Nanobody variants against an actinomycete NIPSNAP domain-containing protein

How do you cover a surface where oily side chains lie among charged groups and exposed backbone? Burying the oily parts is favorable, but polar groups pay a price when they lose their water. That is the problem at this site, formed mostly by helices and strands, on a NIPSNAP domain-containing protein from Actinomycetes.

Here is the target: MIYELREYTVIPGRMPELVKRFNEYTLRLFKKHDIDCVFCTLTAIGENSHNELIYVVRFESSADRDEKWTTFVADPEWVEALELSEKAAGGPLVSSIRNRILSSAAFE

And here is our starting nanobody: QLQLVESGGGLVQAGGSLRLSCTASGSTGTMGWFRQGPGKEREFVAVIDRSGSSTYYVDSVKGRFTISRDNAKNTLYLQMNSLKSEDTAVYYCAASLYDYGPLQYWGKGTRVTVSS

All the structures and binding effects we discuss are predicted by computation, not measured. Residues are numbered sequentially along each chain, without an antibody numbering scheme. Each step mutates the binder, working from the best design so far, and is judged against that design.

1. We begin with p.Tyr56Thr, which is predicted to destabilize the complex severely. The binder's Tyr56, just past the CDR2 loop, rests against Thr70 and Thr71 on a target helix. With threonine, the nanobody cannot be placed reliably. Perhaps this short side chain cannot cover the surface that tyrosine reaches. We keep Tyr56.

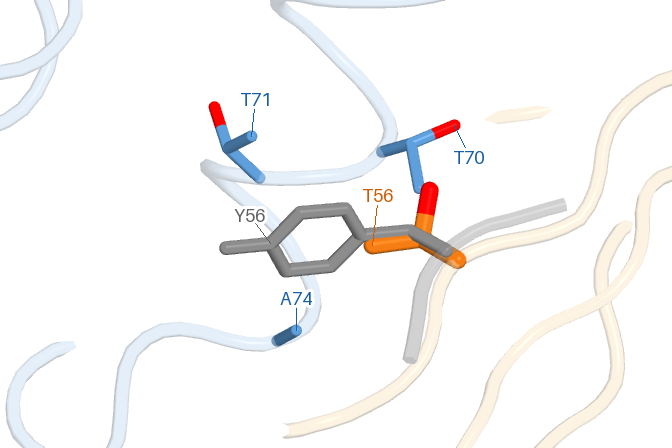
The p.Tyr56Thr site, with the old side chain in gray, the new one in orange, and target Thr70, Thr71 and Ala74 in blue. These views use one predicted model apiece and draw its polar contacts as dashes; the discussion ignores those that don't recur across predictions.

2. Next comes p.Leu103Gly, and it is expected to reduce affinity. Leu103, in the binder's CDR3 loop, only grazes target Val73 and Leu82, and the variant has no dependable bound structure. Such light contacts explain little, although glycine may make the loop more flexible and costlier to order. Leucine stays.

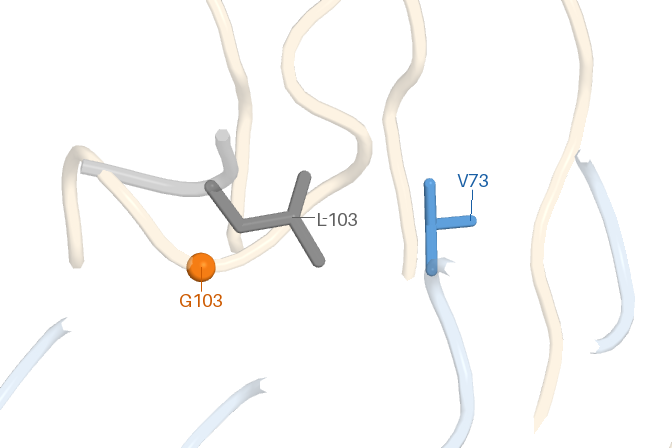
The p.Leu103Gly variant overlaid on the earlier design's pose, beside target Val73.

3. With p.Asp99Thr, the prediction is a destabilized complex. The binder's Asp99, also in CDR3, makes only marginal contact with target Arg6, and where the variant sits is uncertain. A negative charge may be useful near the target's arginines, but the contacts do not establish that. We retain aspartate.

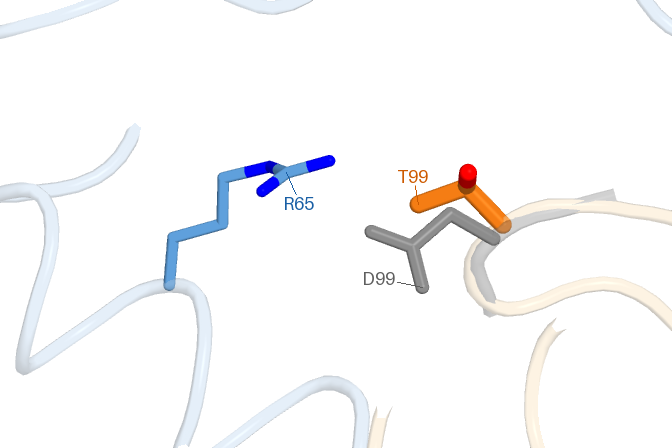
A close view of p.Asp99Thr with target Arg65.

4. The pair p.Tyr56Phe + p.Asp99Gly is expected to reduce affinity sharply. One mutation takes the hydroxyl off the ring lying against target Thr70 and Thr71, and the other removes the acidic side chain near target Arg6. No convincing binding arrangement emerges. We cannot divide the blame between them, and neither is kept.

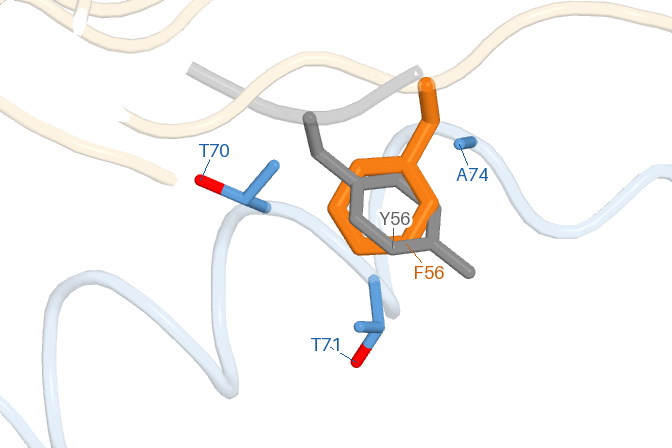
The p.Tyr56Phe mutation beside target Thr70, Thr71 and Ala74.

5. Now take p.Tyr56His + p.Gln104Leu, predicted to destabilize the complex greatly. Histidine offers target Thr70 and Thr71 a smaller, more polar ring. Leucine cannot form the hydrogen bond that the binder's Gln104 makes with Glu86 on a target helix. Either could matter, and the variant's placement is too uncertain to say more. We stay with the starting design.

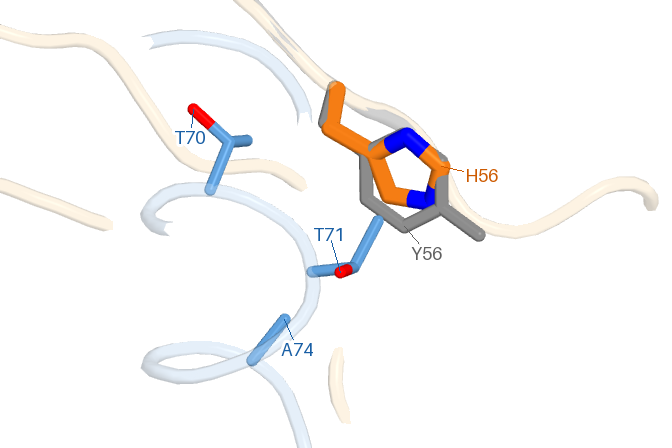
The p.Tyr56His site, superimposed on the earlier design's pose, with target Thr70, Thr71 and Ala74.

6. For p.Thr55Asn, we expect reduced affinity. The binder's Thr55 merely brushes target Thr70, and the asparagine variant gives no trustworthy complex, so the contacts leave this unexplained. Threonine's branched side chain favors extended backbone and might help position neighboring Tyr56. It remains in place.

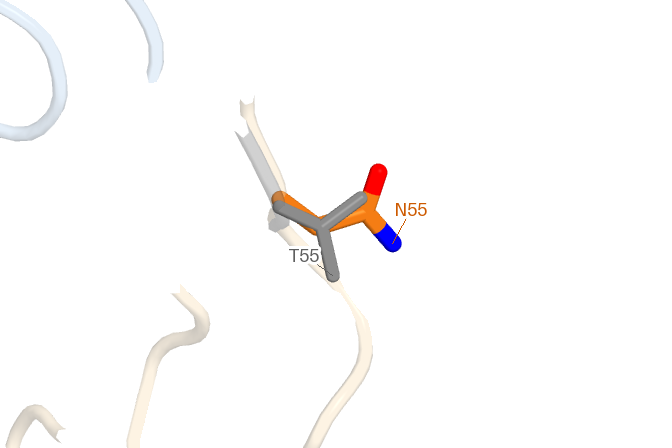
The p.Thr55Asn site, with no target residue near enough to be drawn.

7. Together, p.Ser54His + p.Tyr100Leu are predicted to leave stability about unchanged. Binder His54 still lies against target Asp66 but lacks serine's hydrogen bond to Thr70. Binder Leu100 contacts target Trp69 and Thr70, giving up tyrosine's hydrogen bonds to Arg6 and Asp66 and its packing against Arg65 and Asp66. Elsewhere, binder Phe44 and Val47 gain contacts with target Pro76 and Ala74, binder Tyr98 loses its strand packing, and binder Asp49 no longer crowds target Asp66. Gains and losses may cancel. Neither mutation goes forward.

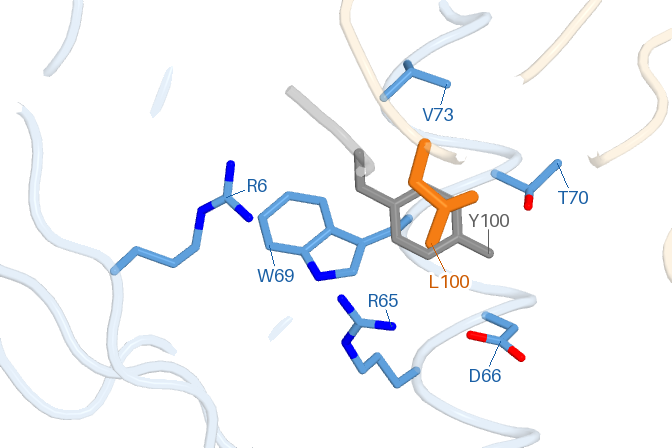
The p.Tyr100Leu mutation among target Arg6, Arg65, Asp66, Trp69, Thr70 and Val73.

8. We turn to p.Asp49Asn, which is predicted to stabilize the complex strongly. Asp49, in the binder's CDR2, holds its negative charge close to that of target Asp66. Asparagine has nearly the same shape but is neutral, and it only skims that residue. The gain therefore seems to come from relieving repulsion. This becomes the best design so far.

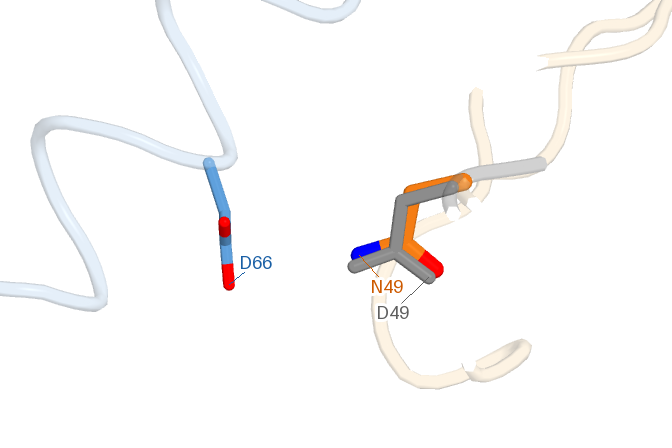
The p.Asp49Asn mutation opposite target Asp66.

9. On that background, p.Asp99Glu is expected to leave affinity much the same. Where aspartate just reaches target Arg6, the longer glutamate forms a salt bridge with target Arg65. It also approaches the target's negative Asp66, and binder Tyr100 loses a contact with target Thr70. Attraction and repulsion plausibly offset each other, and we keep Asp99.

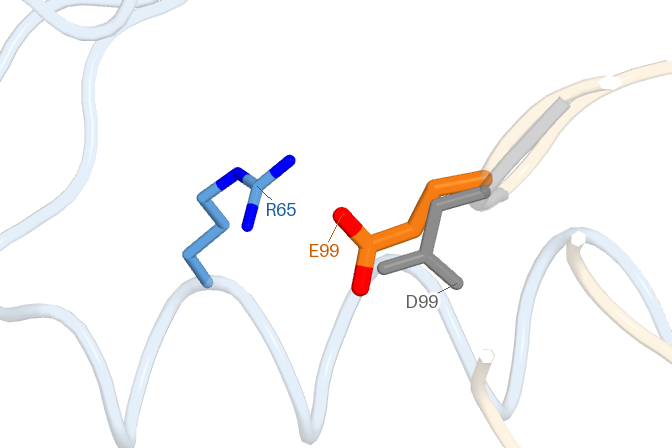
A close view of p.Asp99Glu with target Arg65.

10. The mutation p.Ser54Ala is expected to enhance affinity. Alanine preserves the packing against target Asp66 while giving up serine's hydrogen bond to target Thr70. Why might that help? A hydroxyl must shed water to bond at an interface, and this bond may not repay the cost. Its loss is also tolerated in step 7. We carry Ala54 forward with Asn49.

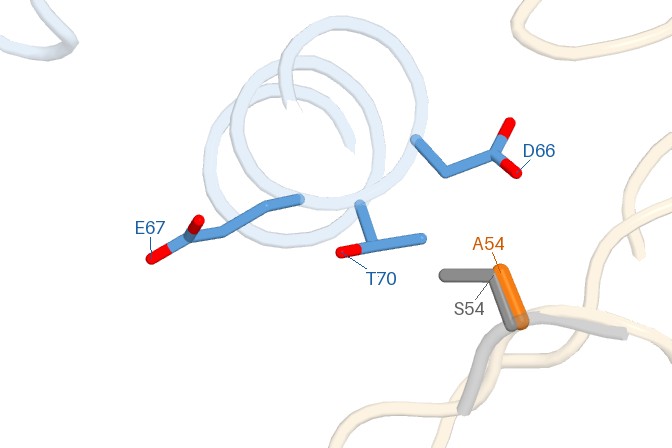
The p.Ser54Ala mutation beside target Asp66, Glu67 and Thr70.

11. Combining p.Asp99Gly + p.Tyr100Arg is predicted to destabilize the complex severely. Binder Tyr100 nestles against target Arg65, Asp66, Trp69 and Thr70, hydrogen-bonding to Asp66 and, through its backbone, to Arg6. The variant has no reliable placement. Removing an acid and adding a positive charge near the target's arginines may be unfavorable, and glycine may loosen the loop. We cannot separate these effects, and we drop both mutations.

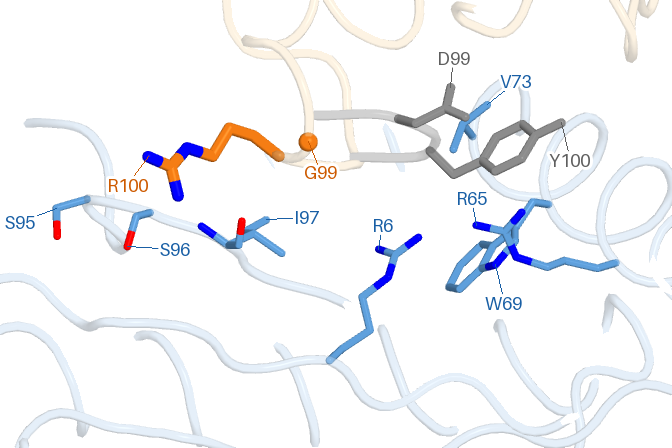
The p.Asp99Gly + p.Tyr100Arg variant overlaid on the earlier design's pose, with target residues including Arg6, Arg65 and Trp69.

12. What about p.Tyr100Phe? It is expected to reduce affinity greatly. Phenylalanine keeps the ring's packing and the backbone bond to target Arg6, but the hydrogen bond to target Asp66 disappears, as does binder Val47's contact with target Thr70. A ring in this spot may need its hydroxyl to satisfy the carboxylate it covers. Leucine in step 7 also lacks that hydroxyl, but it sits differently, with a partner mutation and another background. Tyr100 stays.

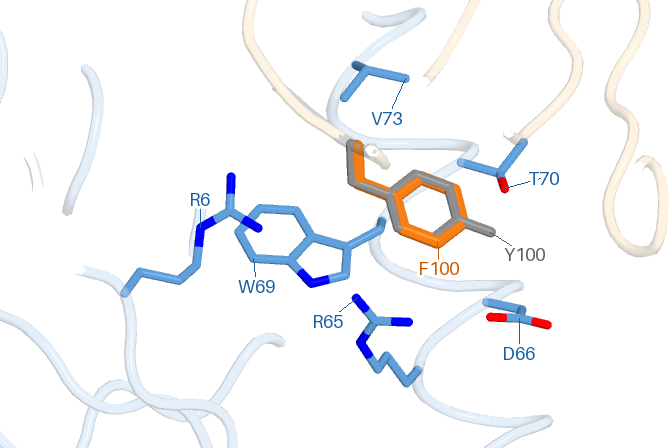
The p.Tyr100Phe mutation among target Arg6, Arg65, Asp66, Trp69, Thr70 and Val73.

13. The pair p.Tyr98Trp + p.Gln104Ser is predicted to stabilize the complex. Binder Tyr98 hydrogen-bonds to the backbone of target Ser95 and Ile97 and rests on Ser96 and Ile97. Tryptophan trades those bonds for broader packing, from Val94 through Ile97. Binder Ser104 keeps a hydrogen bond to target Glu86 without glutamine's packing, and binder Val47 gains contact with target Val73. The wider ring or the shorter, less flexible donor could be responsible. Both join the best design so far.

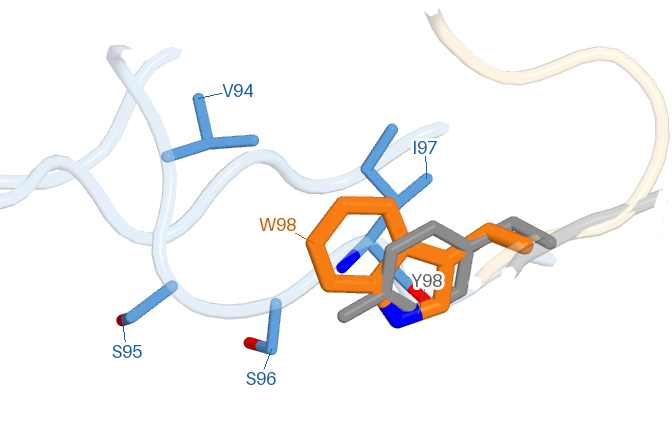
The p.Tyr98Trp mutation along target Val94, Ser95, Ser96 and Ile97.

14. With p.Tyr105Phe, predicted affinity is essentially unchanged. The binder's Tyr105 makes glancing contact with Pro92 in a target loop, while phenylalanine has no persistent partner on the target. The hydroxyl seems to contribute little at this edge of the interface. We keep tyrosine.

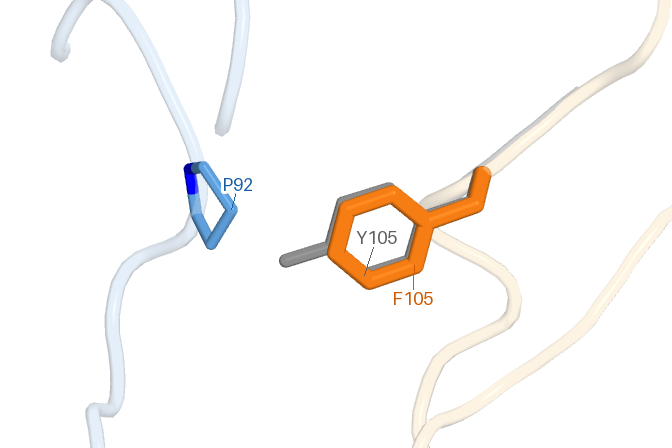
The p.Tyr105Phe mutation near target Pro92.

15. Next, p.Pro102Trp is predicted to destabilize the complex strongly. Binder Pro102 sits against target Leu82. Tryptophan contacts target Tyr8, Trp69, Phe72, Val73, Trp78 and Leu82, and hydrogen-bonds to Tyr8. Meanwhile, binder Val47 loses target Val73, and binder Trp98 loses target Val94. More contact need not mean a better fit: the bulky ring may displace its neighbors, and CDR3 may depend on proline's rigidity. Proline stays.

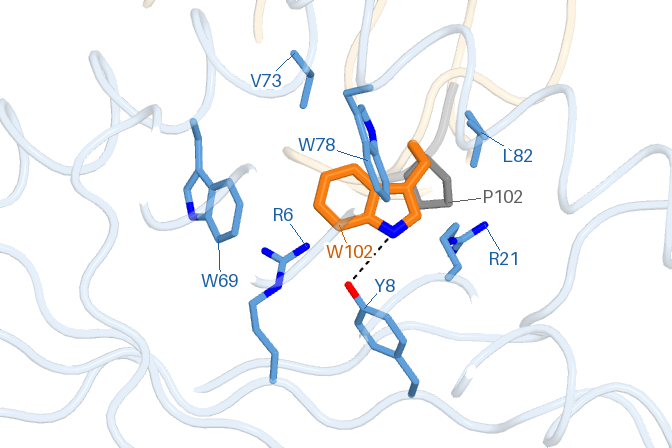
The p.Pro102Trp mutation with target residues including Tyr8, Trp69, Val73, Trp78 and Leu82.

16. For p.Tyr105Trp, we expect no appreciable change in affinity. The larger ring turns a light touch on target Pro92 into real packing, and binder Asp99 gains a backbone hydrogen bond to target Arg6. These additions bring no clear benefit, perhaps because the ring lies at the periphery. The mutation is not adopted.

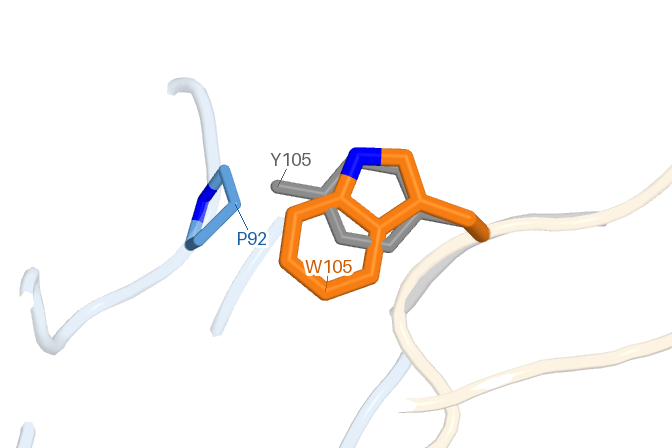
The p.Tyr105Trp mutation near target Pro92.

17. The mutation p.Leu103Phe is predicted to leave the complex about as stable as before. Leucine grazes target Val73 and Leu82, whereas phenylalanine settles against Val73. Binder Asp99 again gains its backbone bond to target Arg6, but binder Val47 loses its own contact with Val73. One nonpolar contact may simply replace another, and we keep Leu103.

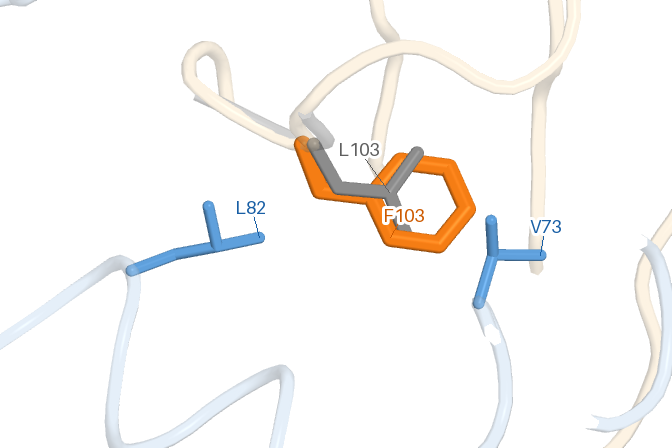
The p.Leu103Phe mutation beside target Val73 and Leu82.

The highest-ranked variant is the one from step 13, carrying p.Asp49Asn + p.Ser54Ala + p.Tyr98Trp + p.Gln104Ser. It is predicted to form a far more stable complex than the starting design, and its interface is modelled with confidence.

Its sequence is: QLQLVESGGGLVQAGGSLRLSCTASGSTGTMGWFRQGPGKEREFVAVINRSGSATYYVDSVKGRFTISRDNAKNTLYLQMNSLKSEDTAVYYCAASLWDYGPLSYWGKGTRVTVSS

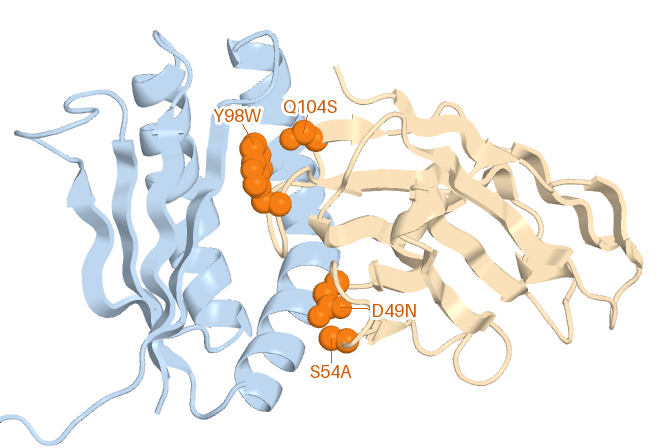
The whole final complex, with the target in pale blue, the binder in pale orange, and side chains that differ from the start as orange spheres.

So what does this target want? Along its helices, the predictions favor binder Tyr56 over target Thr70, Thr71 and Ala74, binder Tyr100 with its hydroxyl bonded to target Asp66, and a compact binder Pro102 against target Leu82. Near Asp66, they favor a neutral Asn49 and a small, nonpolar Ala54 on the binder. They also favor, as a pair, the binder's broad Trp98 along the target strand and its Ser104 bonded to target Glu86.

Several binder residues support the modelled interface without ever being varied. Phe34 and Trp106 cover target Val79, Phe44 meets target Ala74, Val47 lies on target Thr70 and Val73, and Arg42 forms a salt bridge with target Glu83.

Elsewhere on the binder, the predictions accept either acid at position 99, leucine or phenylalanine at 103, and any of the aromatic rings tried at 105. They argue against an acid at 49, asparagine at 55, threonine at 56 or 99, phenylalanine at 100, tryptophan at 102 and glycine at 103. Overall, they favor compatible charges and side chains that fit over simply adding contacts.